# Mutating a minibinder against a DUF7684 family protein

The target is a DUF7684 family protein from Pseudomonadota.

Target sequence: MQYPGKVILVSTSAYQPERDAALLHELLQSKIELFCAVGADARSWEDALDWLLVTDYWDDSYSLITTAHPDESLEEVIEFAQSFHTSSGKAHEPEVLYRK

Starting binder: QKLSLKEIFEKLKDIFEEAENNGKEVKEIQPEFAKILKENGATPKQAIRIIRLLRSENGSVLLESLKDEKFDEVLSAQ

Predicted structure:
Amino acid sequence: MQYPGKVILVSTSAYQPERDAALLHELLQSKIELFCAVGADARSWEDALDWLLVTDYWDDSYSLITTAHPDESLEEVIEFAQSFHTSSGKAHEPEVLYRK
Amino acid sequence: QKLSLKEIFEKLKDIFEEAENNGKEVKEIQPEFAKILKENGATPKQAIRIIRLLRSENGSVLLESLKDEKFDEVLSAQ
Repeated sequence: MQYPGKVILVSTSAYQPERDAALLHELLQSKIELFCAVGADARSWEDALDWLLVTDYWDDSYSLITTAHPDESLEEVIEFAQSFHTSSGKAHEPEVLYRK
Repeated sequence: QKLSLKEIFEKLKDIFEEAENNGKEVKEIQPEFAKILKENGATPKQAIRIIRLLRSENGSVLLESLKDEKFDEVLSAQ
């Protein structure tokens, strides 16, 4: 498994399929349970991951929560993610990723 | 060309009935559901909720609600 159960993505631009699809595939293959997008374009990342789940990674037993935080600081989102309870018992700390 | 919730369910009803006639599970038609929902303006969260509903014990109830036009009753039972 490449990624922990909780991932925060901080971006300064919207999701771009050719640039970013490989990351989203890796997140879903890792069976992450929480994805929090941070930044003005956070919704585009959240939507892209949700659509990829629907089309390519649907499994009735797989639960993924996605959130978009366009107006919250990274610190606020880290606190949100730390309070999230995973069913897998994966690490309590979220992994923070940065994309331009 | 964004569709209303009723219009979206009517399109999915046709796809679901065809899959049932061919012995396919909803999982096997997920890309087609996603395509129809996305092309008609559904958000991905709406798509996730609709697919979970269709794959639950309520799938047949949803289909009967479309025949009887009781969408709100089925959705309210969520």

All structures and binding effects here are model predictions, and none is an experimental measurement.

## Step 1: K38I and I48M

Problem: In the binder, K38 on helix 2 rests against target W51, while I48 on helix 3 touches target D50, V54 and W58. Are K38I and I48M likely to reinforce the interaction?

Solution: No, they likely undermine it severely. The variant cannot be placed reliably on the target, so there are no contacts to tell us which mutation is responsible. The starting sequence remains the working design.

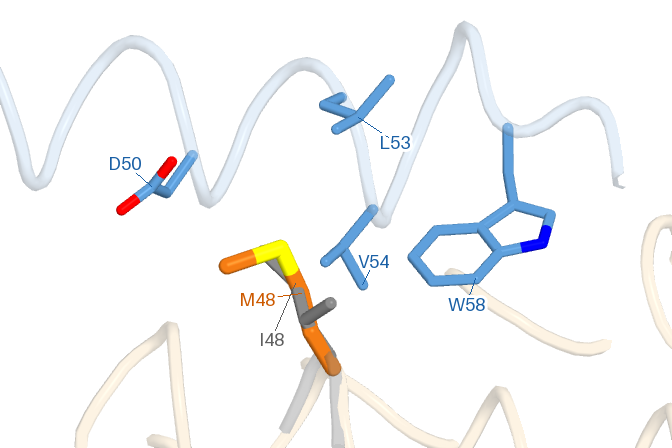
I48M beside target D50, L53, V54 and W58, with the old side chain in gray, the new one in orange and target residues in blue. Dashes in these pictures mark polar contacts in a single prediction; the text goes by what most predictions agree on, which may be fewer bonds.

## Step 2: K45Q and I51M

Problem: On binder helix 3, K45 forms salt bridges with target E46 and D50 and hydrogen bonds with target T66. Binder I51 touches target W58. Do K45Q and I51M improve binding?

Solution: No, predicted binding is far worse, and both are dropped. Methionine still reaches target W58, but glutamine makes only a hydrogen bond to target D50. Losing a positive charge beside two acidic residues is the likeliest cause, though I51M may contribute.

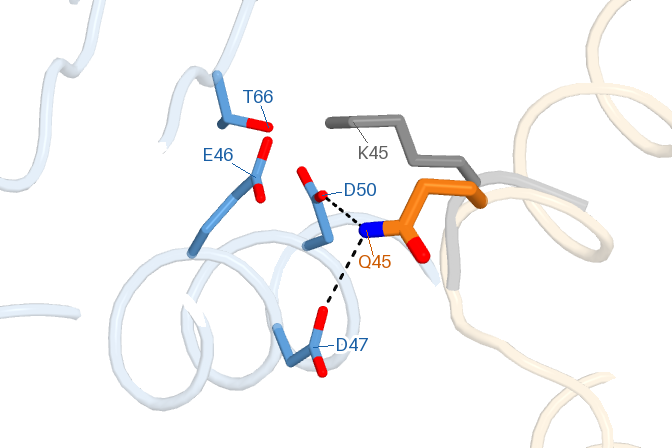
K45Q with target E46, D47, D50 and T66.

## Step 3: L37F

Problem: Binder L37, on helix 2, only grazes target W51. Does the L37F variant retain less affinity than the working design?

Solution: No, it is predicted to hold more, so L37F joins the working design. Phenylalanine settles against target W51, probably because its broad ring covers the tryptophan better than leucine can. Binder Q30 also gains contacts with target T55 and D56, and binder F33 with target V54, while binder A34 leaves target W51.

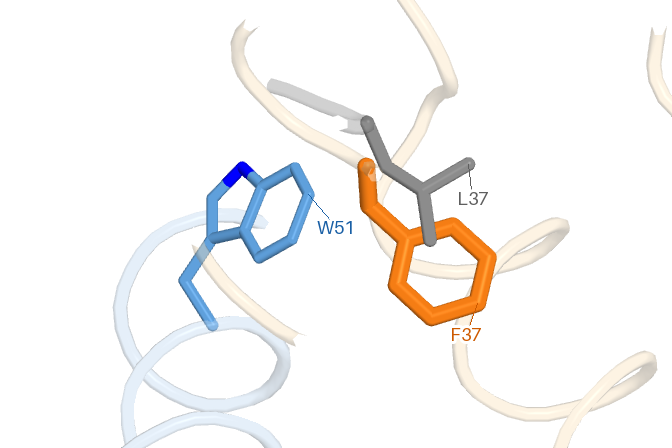
L37F beside target W51.

## Step 4: A34E

Problem: Binder A34, on helix 2, now lies against target T55. Is A34E likely to reinforce the interaction?

Solution: No, it likely leaves it as is, and alanine stays. Glutamate keeps the same contact but finds no charged partner. Binder F37 and A47 both pick up target V54, with no evident benefit.

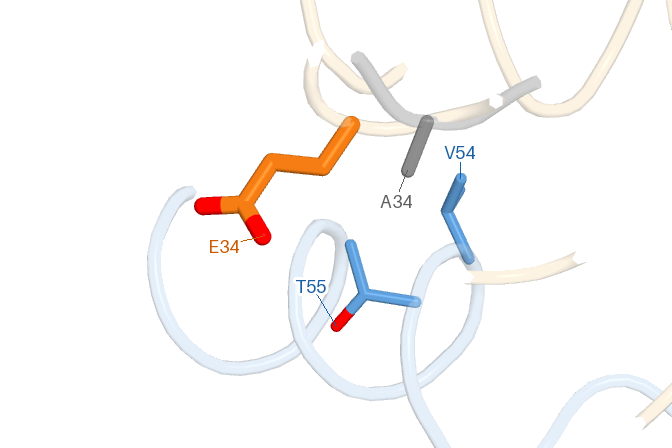
A34E near target V54 and T55.

## Step 5: I15Y and Q30E

Problem: Binder I15, on helix 1, has no lasting target contact. Binder Q30, on helix 2, hydrogen bonds to the backbone of target V54 and T55 and touches target T55, D56 and W58. Do I15Y and Q30E improve binding?

Solution: No, predicted binding is far worse, with no dependable bound arrangement, and neither is kept. Glutamate may be repelled by this acidic stretch of the target, or the bulky tyrosine may disturb the binder's fold.

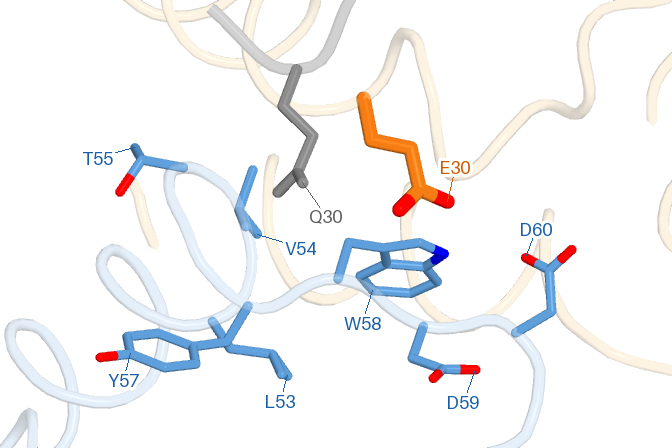
Q30E laid onto the earlier design's pose, with target residues including V54, T55, W58 and D60.

## Step 6: F33M and K38R

Problem: On binder helix 2, F33 touches target V54 and K38 touches target W51. Does the variant with F33M and K38R retain less affinity than the working design?

Solution: No, its predicted affinity is about the same, and neither mutation carries forward. Arginine lies against target W51, plausibly using its long side chain as lysine does. Methionine only brushes target V54, and binder Q30 loses target D56.

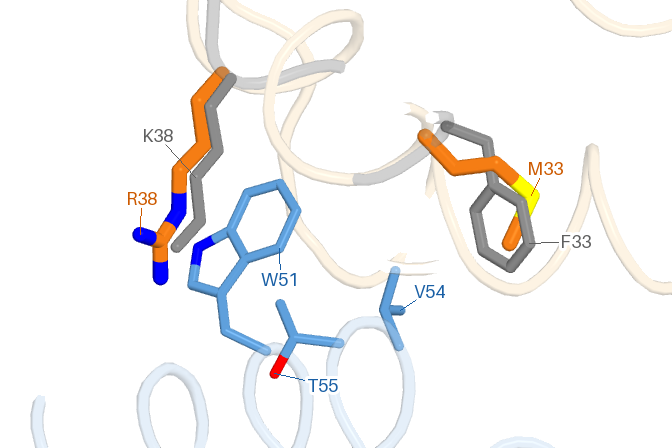
K38R and F33M with target W51, V54 and T55.

## Step 7: I29V and F33I

Problem: Binder I29, also on helix 2, makes no consistent target contact, whereas binder F33 meets target V54. Are I29V and F33I likely to reinforce the interaction?

Solution: No, it likely stays much the same, so the working design stands. Neither new residue steadily engages the target, and binder Q30 loses its hydrogen bond to target T55 and its contact with target D56. These contacts appear dispensable here.

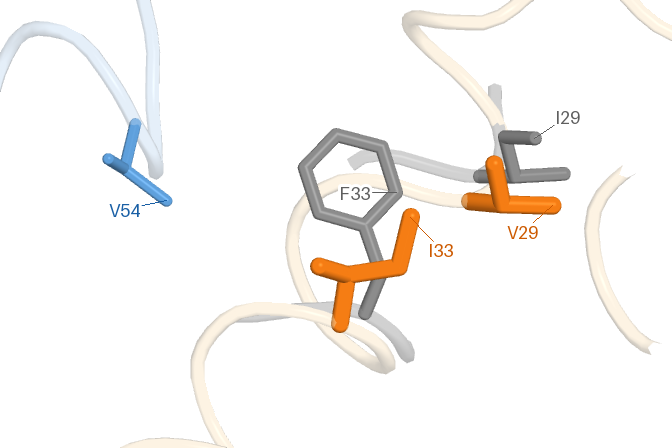
F33I and I29V with target V54.

## Step 8: F37W

Problem: Binder F37 sits against target W51. Does F37W, which enlarges the aromatic side chain, improve binding?

Solution: No, it makes predicted binding worse, and phenylalanine stays. The new tryptophan has no stable target contact, and binder Q30 and A34 lose contacts around target T55 and D56. The double ring may be too large for this space.

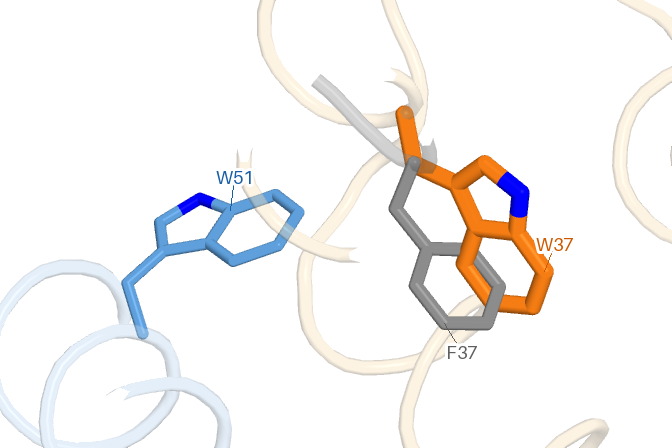
F37W beside target W51.

## Step 9: F37Y

Problem: F37Y adds just a hydroxyl to the binder ring that meets target W51. Does this variant retain less affinity than the working design?

Solution: Yes, it is predicted to retain far less and is discarded. Tyrosine touches target W51 and V54, binder Q30 gains a hydrogen bond to the backbone of target L53, and binder F33 loses target V54. These contacts do not explain so large a drop, though burying a polar hydroxyl could be costly.

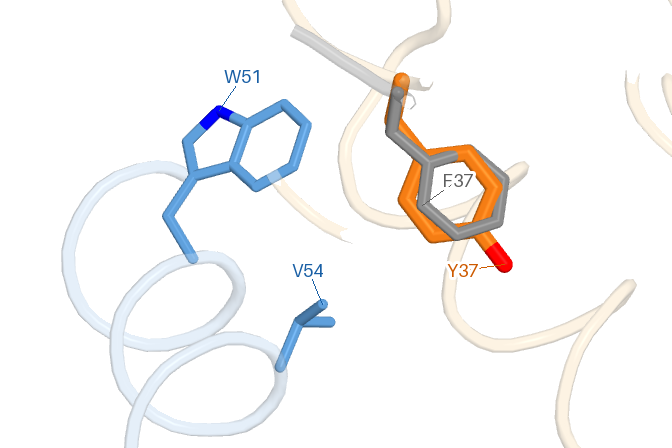
F37Y with target W51 and V54.

## Step 10: Q30A and S76N

Problem: Binder Q30 hydrogen bonds to the target backbone at V54 and T55 and touches target T55, D56 and W58. Binder S76, on helix 5, has no regular target contact. Are Q30A and S76N likely to reinforce the interaction?

Solution: Yes, they likely reinforce it, and both enter the working design. Alanine keeps only the contact with target T55, and asparagine gains none. Perhaps glutamine's hydrogen bonds do not repay the cost of immobilizing it and stripping away its water, although the effect of S76N cannot be separated out.

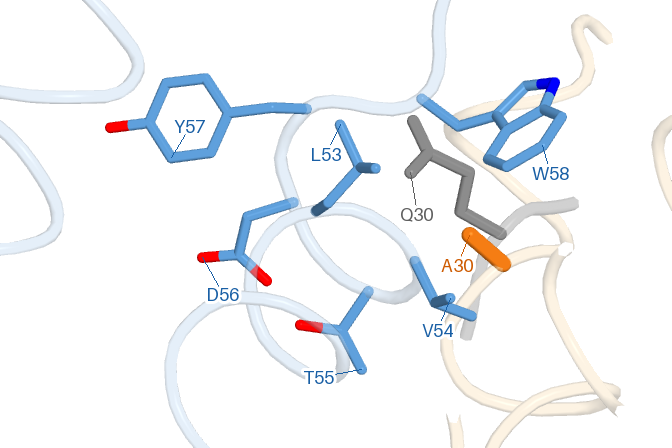
Q30A beside the target stretch from L53 to W58.

## Step 11: P31I and F33L

Problem: On binder helix 2, P31 makes no sustained target contact, while F33 leans on target V54. Do P31I and F33L improve binding?

Solution: No, they make modelled binding worse and are dropped. Neither new residue holds a target contact, and binder K45 loses its packing against target D50. Since other replacements for binder F33 are tolerated in steps 6 and 7, removing the proline may matter, but this pair cannot settle that.

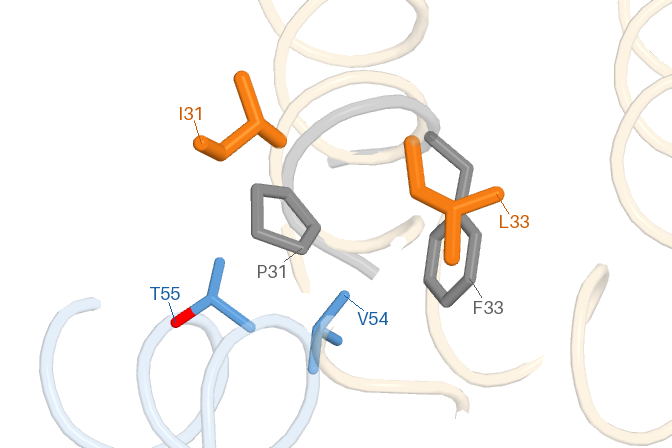
F33L and P31I with target V54 and T55.

## Step 12: A30W and A47M

Problem: Binder A30 touches target T55, and binder A47, on helix 3, touches target W51. Does the variant with A30W and A47M retain less affinity than the working design?

Solution: Yes, it is computed to retain far less, so both alanines stay. Tryptophan reaches target W58, methionine meets target W51 and V54, and binder A34 regains target W51. However, binder V26 loses target W58 and binder F33 loses target V54. Added bulk at either site may disrupt the surrounding fit.

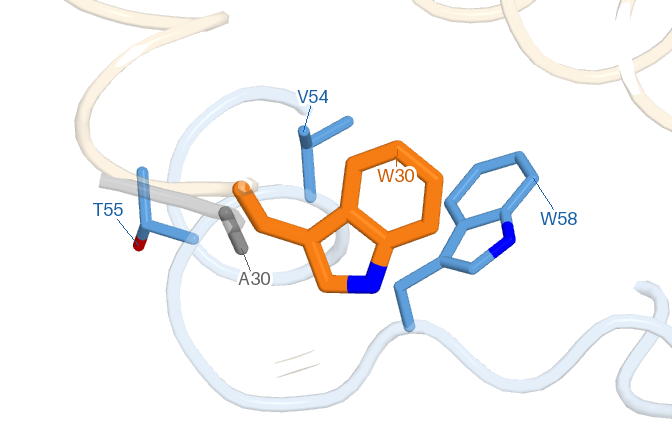
A30W with target V54, T55 and W58.

## Step 13: P44F and R55H

Problem: On binder helix 3, P44 nestles against target D47, D50 and W51, while R55 forms a salt bridge with target D60. Are P44F and R55H likely to reinforce the interaction?

Solution: No, they likely undermine it greatly, and neither is kept. No trustworthy complex emerges. Phenylalanine may not fit where the compact proline sits, and the shorter, mostly neutral histidine would probably give up the salt bridge.

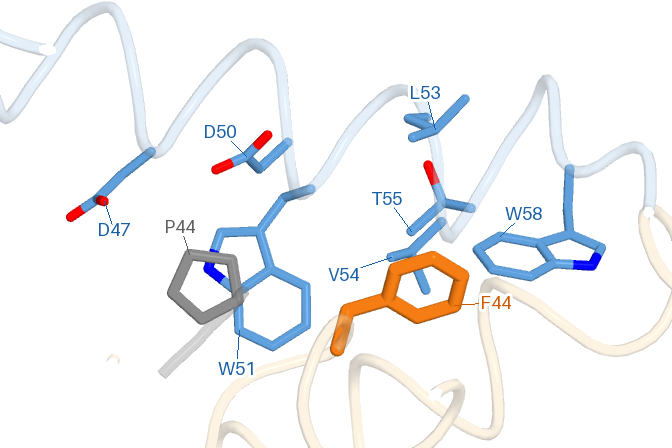
P44F laid onto the earlier design's pose, with target residues including D47, D50 and W51.

## Step 14: I48V and R52E

Problem: Binder I48 spans target D50, L53, V54 and W58. One helical turn along, binder R52 also lies against target W58. Do I48V and R52E improve binding?

Solution: No, predicted binding is far worse, and both are rejected. Valine touches only target D50, and glutamate has no lasting contact. Target V54 gains binder I51 but loses binder F33. Reduced hydrophobic coverage and a new negative charge near an acidic surface could both hurt.

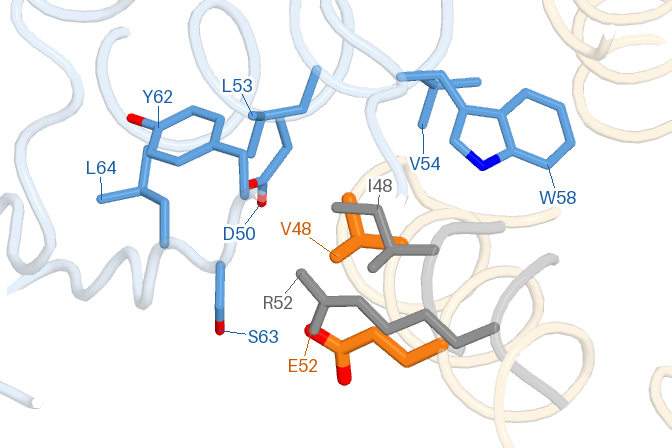
I48V and R52E with target residues including D50, L53, V54 and W58.

## Step 15: S60K and L75I

Problem: Binder S60, on helix 4, and L75, on helix 5, both lack steady target contacts. Does the variant with S60K and L75I retain less affinity than the working design?

Solution: No, it is predicted to hold more, and both mutations carry forward. The contacts do not explain why: neither new residue engages the target, and binder K45 loses its packing against target E46 while keeping the salt bridge. Extra positive charge might attract the acidic site from a distance, or either mutation might subtly adjust the fold.

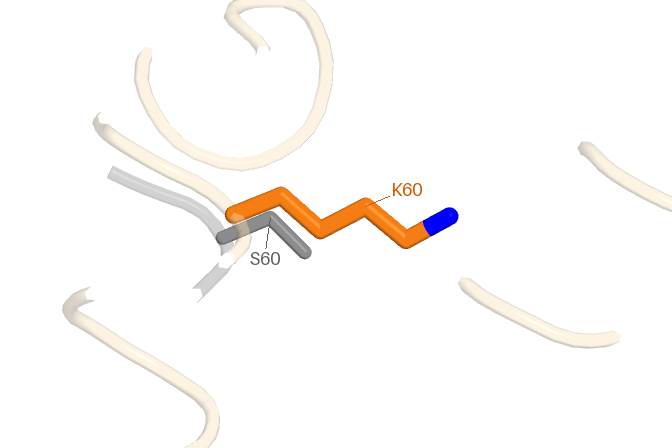
S60K, with no target residue close enough to be drawn.

## Step 16: F37L and I51Y

Problem: Binder F37 contacts target W51, and binder I51 contacts target W58. Are F37L and I51Y likely to reinforce the interaction?

Solution: No, they likely weaken it sharply, so the working design is unchanged. Leucine still meets target W51 and tyrosine touches target V54 and W58, but binder V26 and F33 lose their target contacts. Undoing step 3 probably costs something, and tyrosine may also crowd its neighbors.

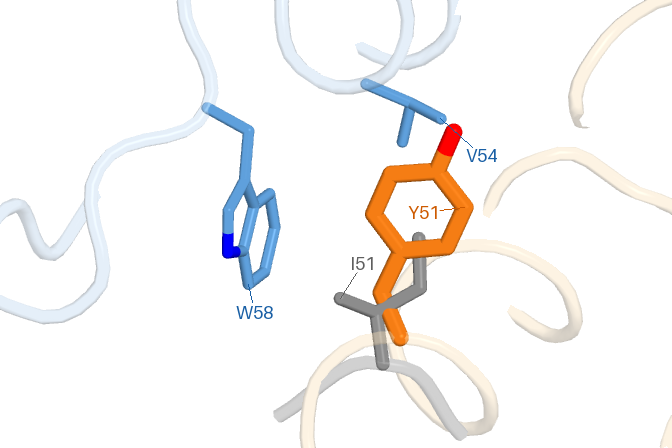
I51Y with target V54 and W58.

## Step 17: I48K

Problem: Binder I48 is tucked among target D50, L53, V54 and W58. Does I48K improve binding?

Solution: No, it makes predicted binding worse, and isoleucine stays. Lysine touches target D50 and L53, forms a salt bridge with that aspartate and hydrogen bonds to the backbone of target L64. Binder I51 also gains target V54, and binder R52 bonds to the backbone of target D60. Yet lysine misses target V54 and W58, suggesting that hydrophobic contact here is worth more than the new polar bonds.

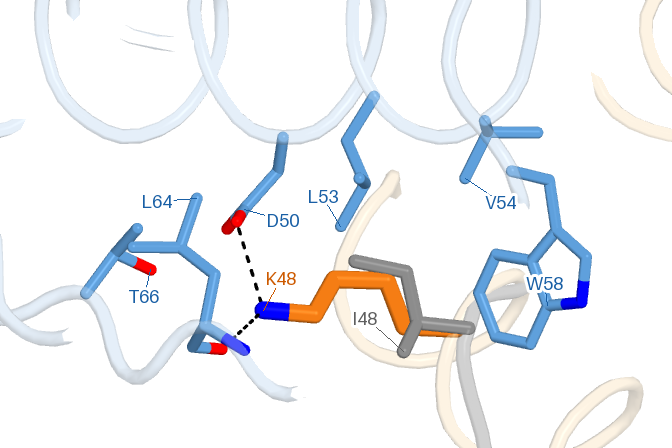
I48K with target D50, L53, V54, W58, L64 and T66.

## Step 18: P44Y and K45R

Problem: Binder P44 fits against target D47, D50 and W51, and binder K45 bonds with target E46, D50 and T66. Does the variant with P44Y and K45R retain less affinity than the working design?

Solution: Yes, it is expected to retain far less, and both are dropped. Its position on the target is too uncertain to read contacts from. As in step 13, an aromatic ring replacing proline may clash, although arginine could also fit poorly into lysine's bonding network.

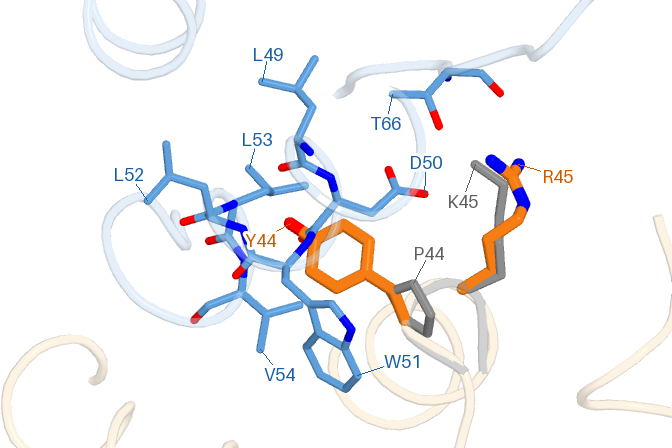
P44Y and K45R laid onto the earlier design's pose, with target residues including D50, W51 and T66.

## The resulting design

The best design is the one from step 15, carrying Q30A, L37F, S60K, L75I and S76N. It is predicted to bind far better than the start, and its interface is modelled with confidence.

Final binder: QKLSLKEIFEKLKDIFEEAENNGKEVKEIAPEFAKIFKENGATPKQAIRIIRLLRSENGKVLLESLKDEKFDEVINAQ

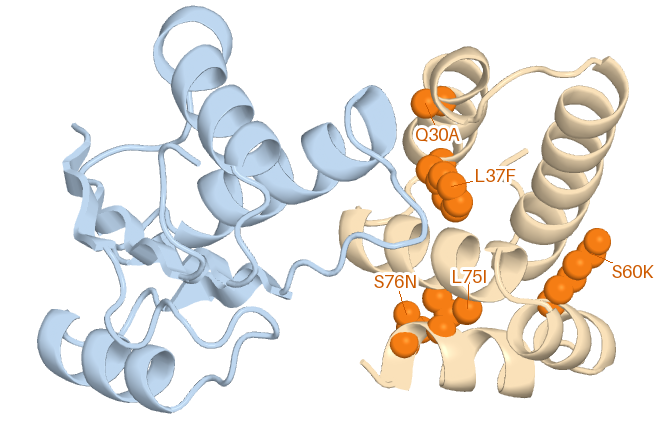
The whole final complex, with the target in pale blue, the binder in pale orange and side chains that differ from the start as orange spheres.

## What this target wants from a binder

The predictions favor a close hydrophobic fit over target W51, V54 and W58, supplied by binder helices 2 and 3. The clearest evidence comes from single mutations: binder position 37 prefers phenylalanine to leucine, tryptophan or tyrosine, and position 48 prefers isoleucine to lysine. Binder V26, I51 and R52 help cover target W58.

Around that patch, the favored designs answer the target's acidic residues with positive charge. Binder K45 pairs with target E46 and D50, and binder R55 with target D60. They also keep compact side chains at binder positions 30, 44 and 47. Both preferences rest on paired mutations and are less certain. Binder positions 33, 34 and 38 tolerate some variation.

The predictions argue against enlarging those compact residues, removing the positive charges on helix 3, or trading central hydrophobic contact for polar bonds. On this surface, a variant that gains contacts can still lose predicted affinity.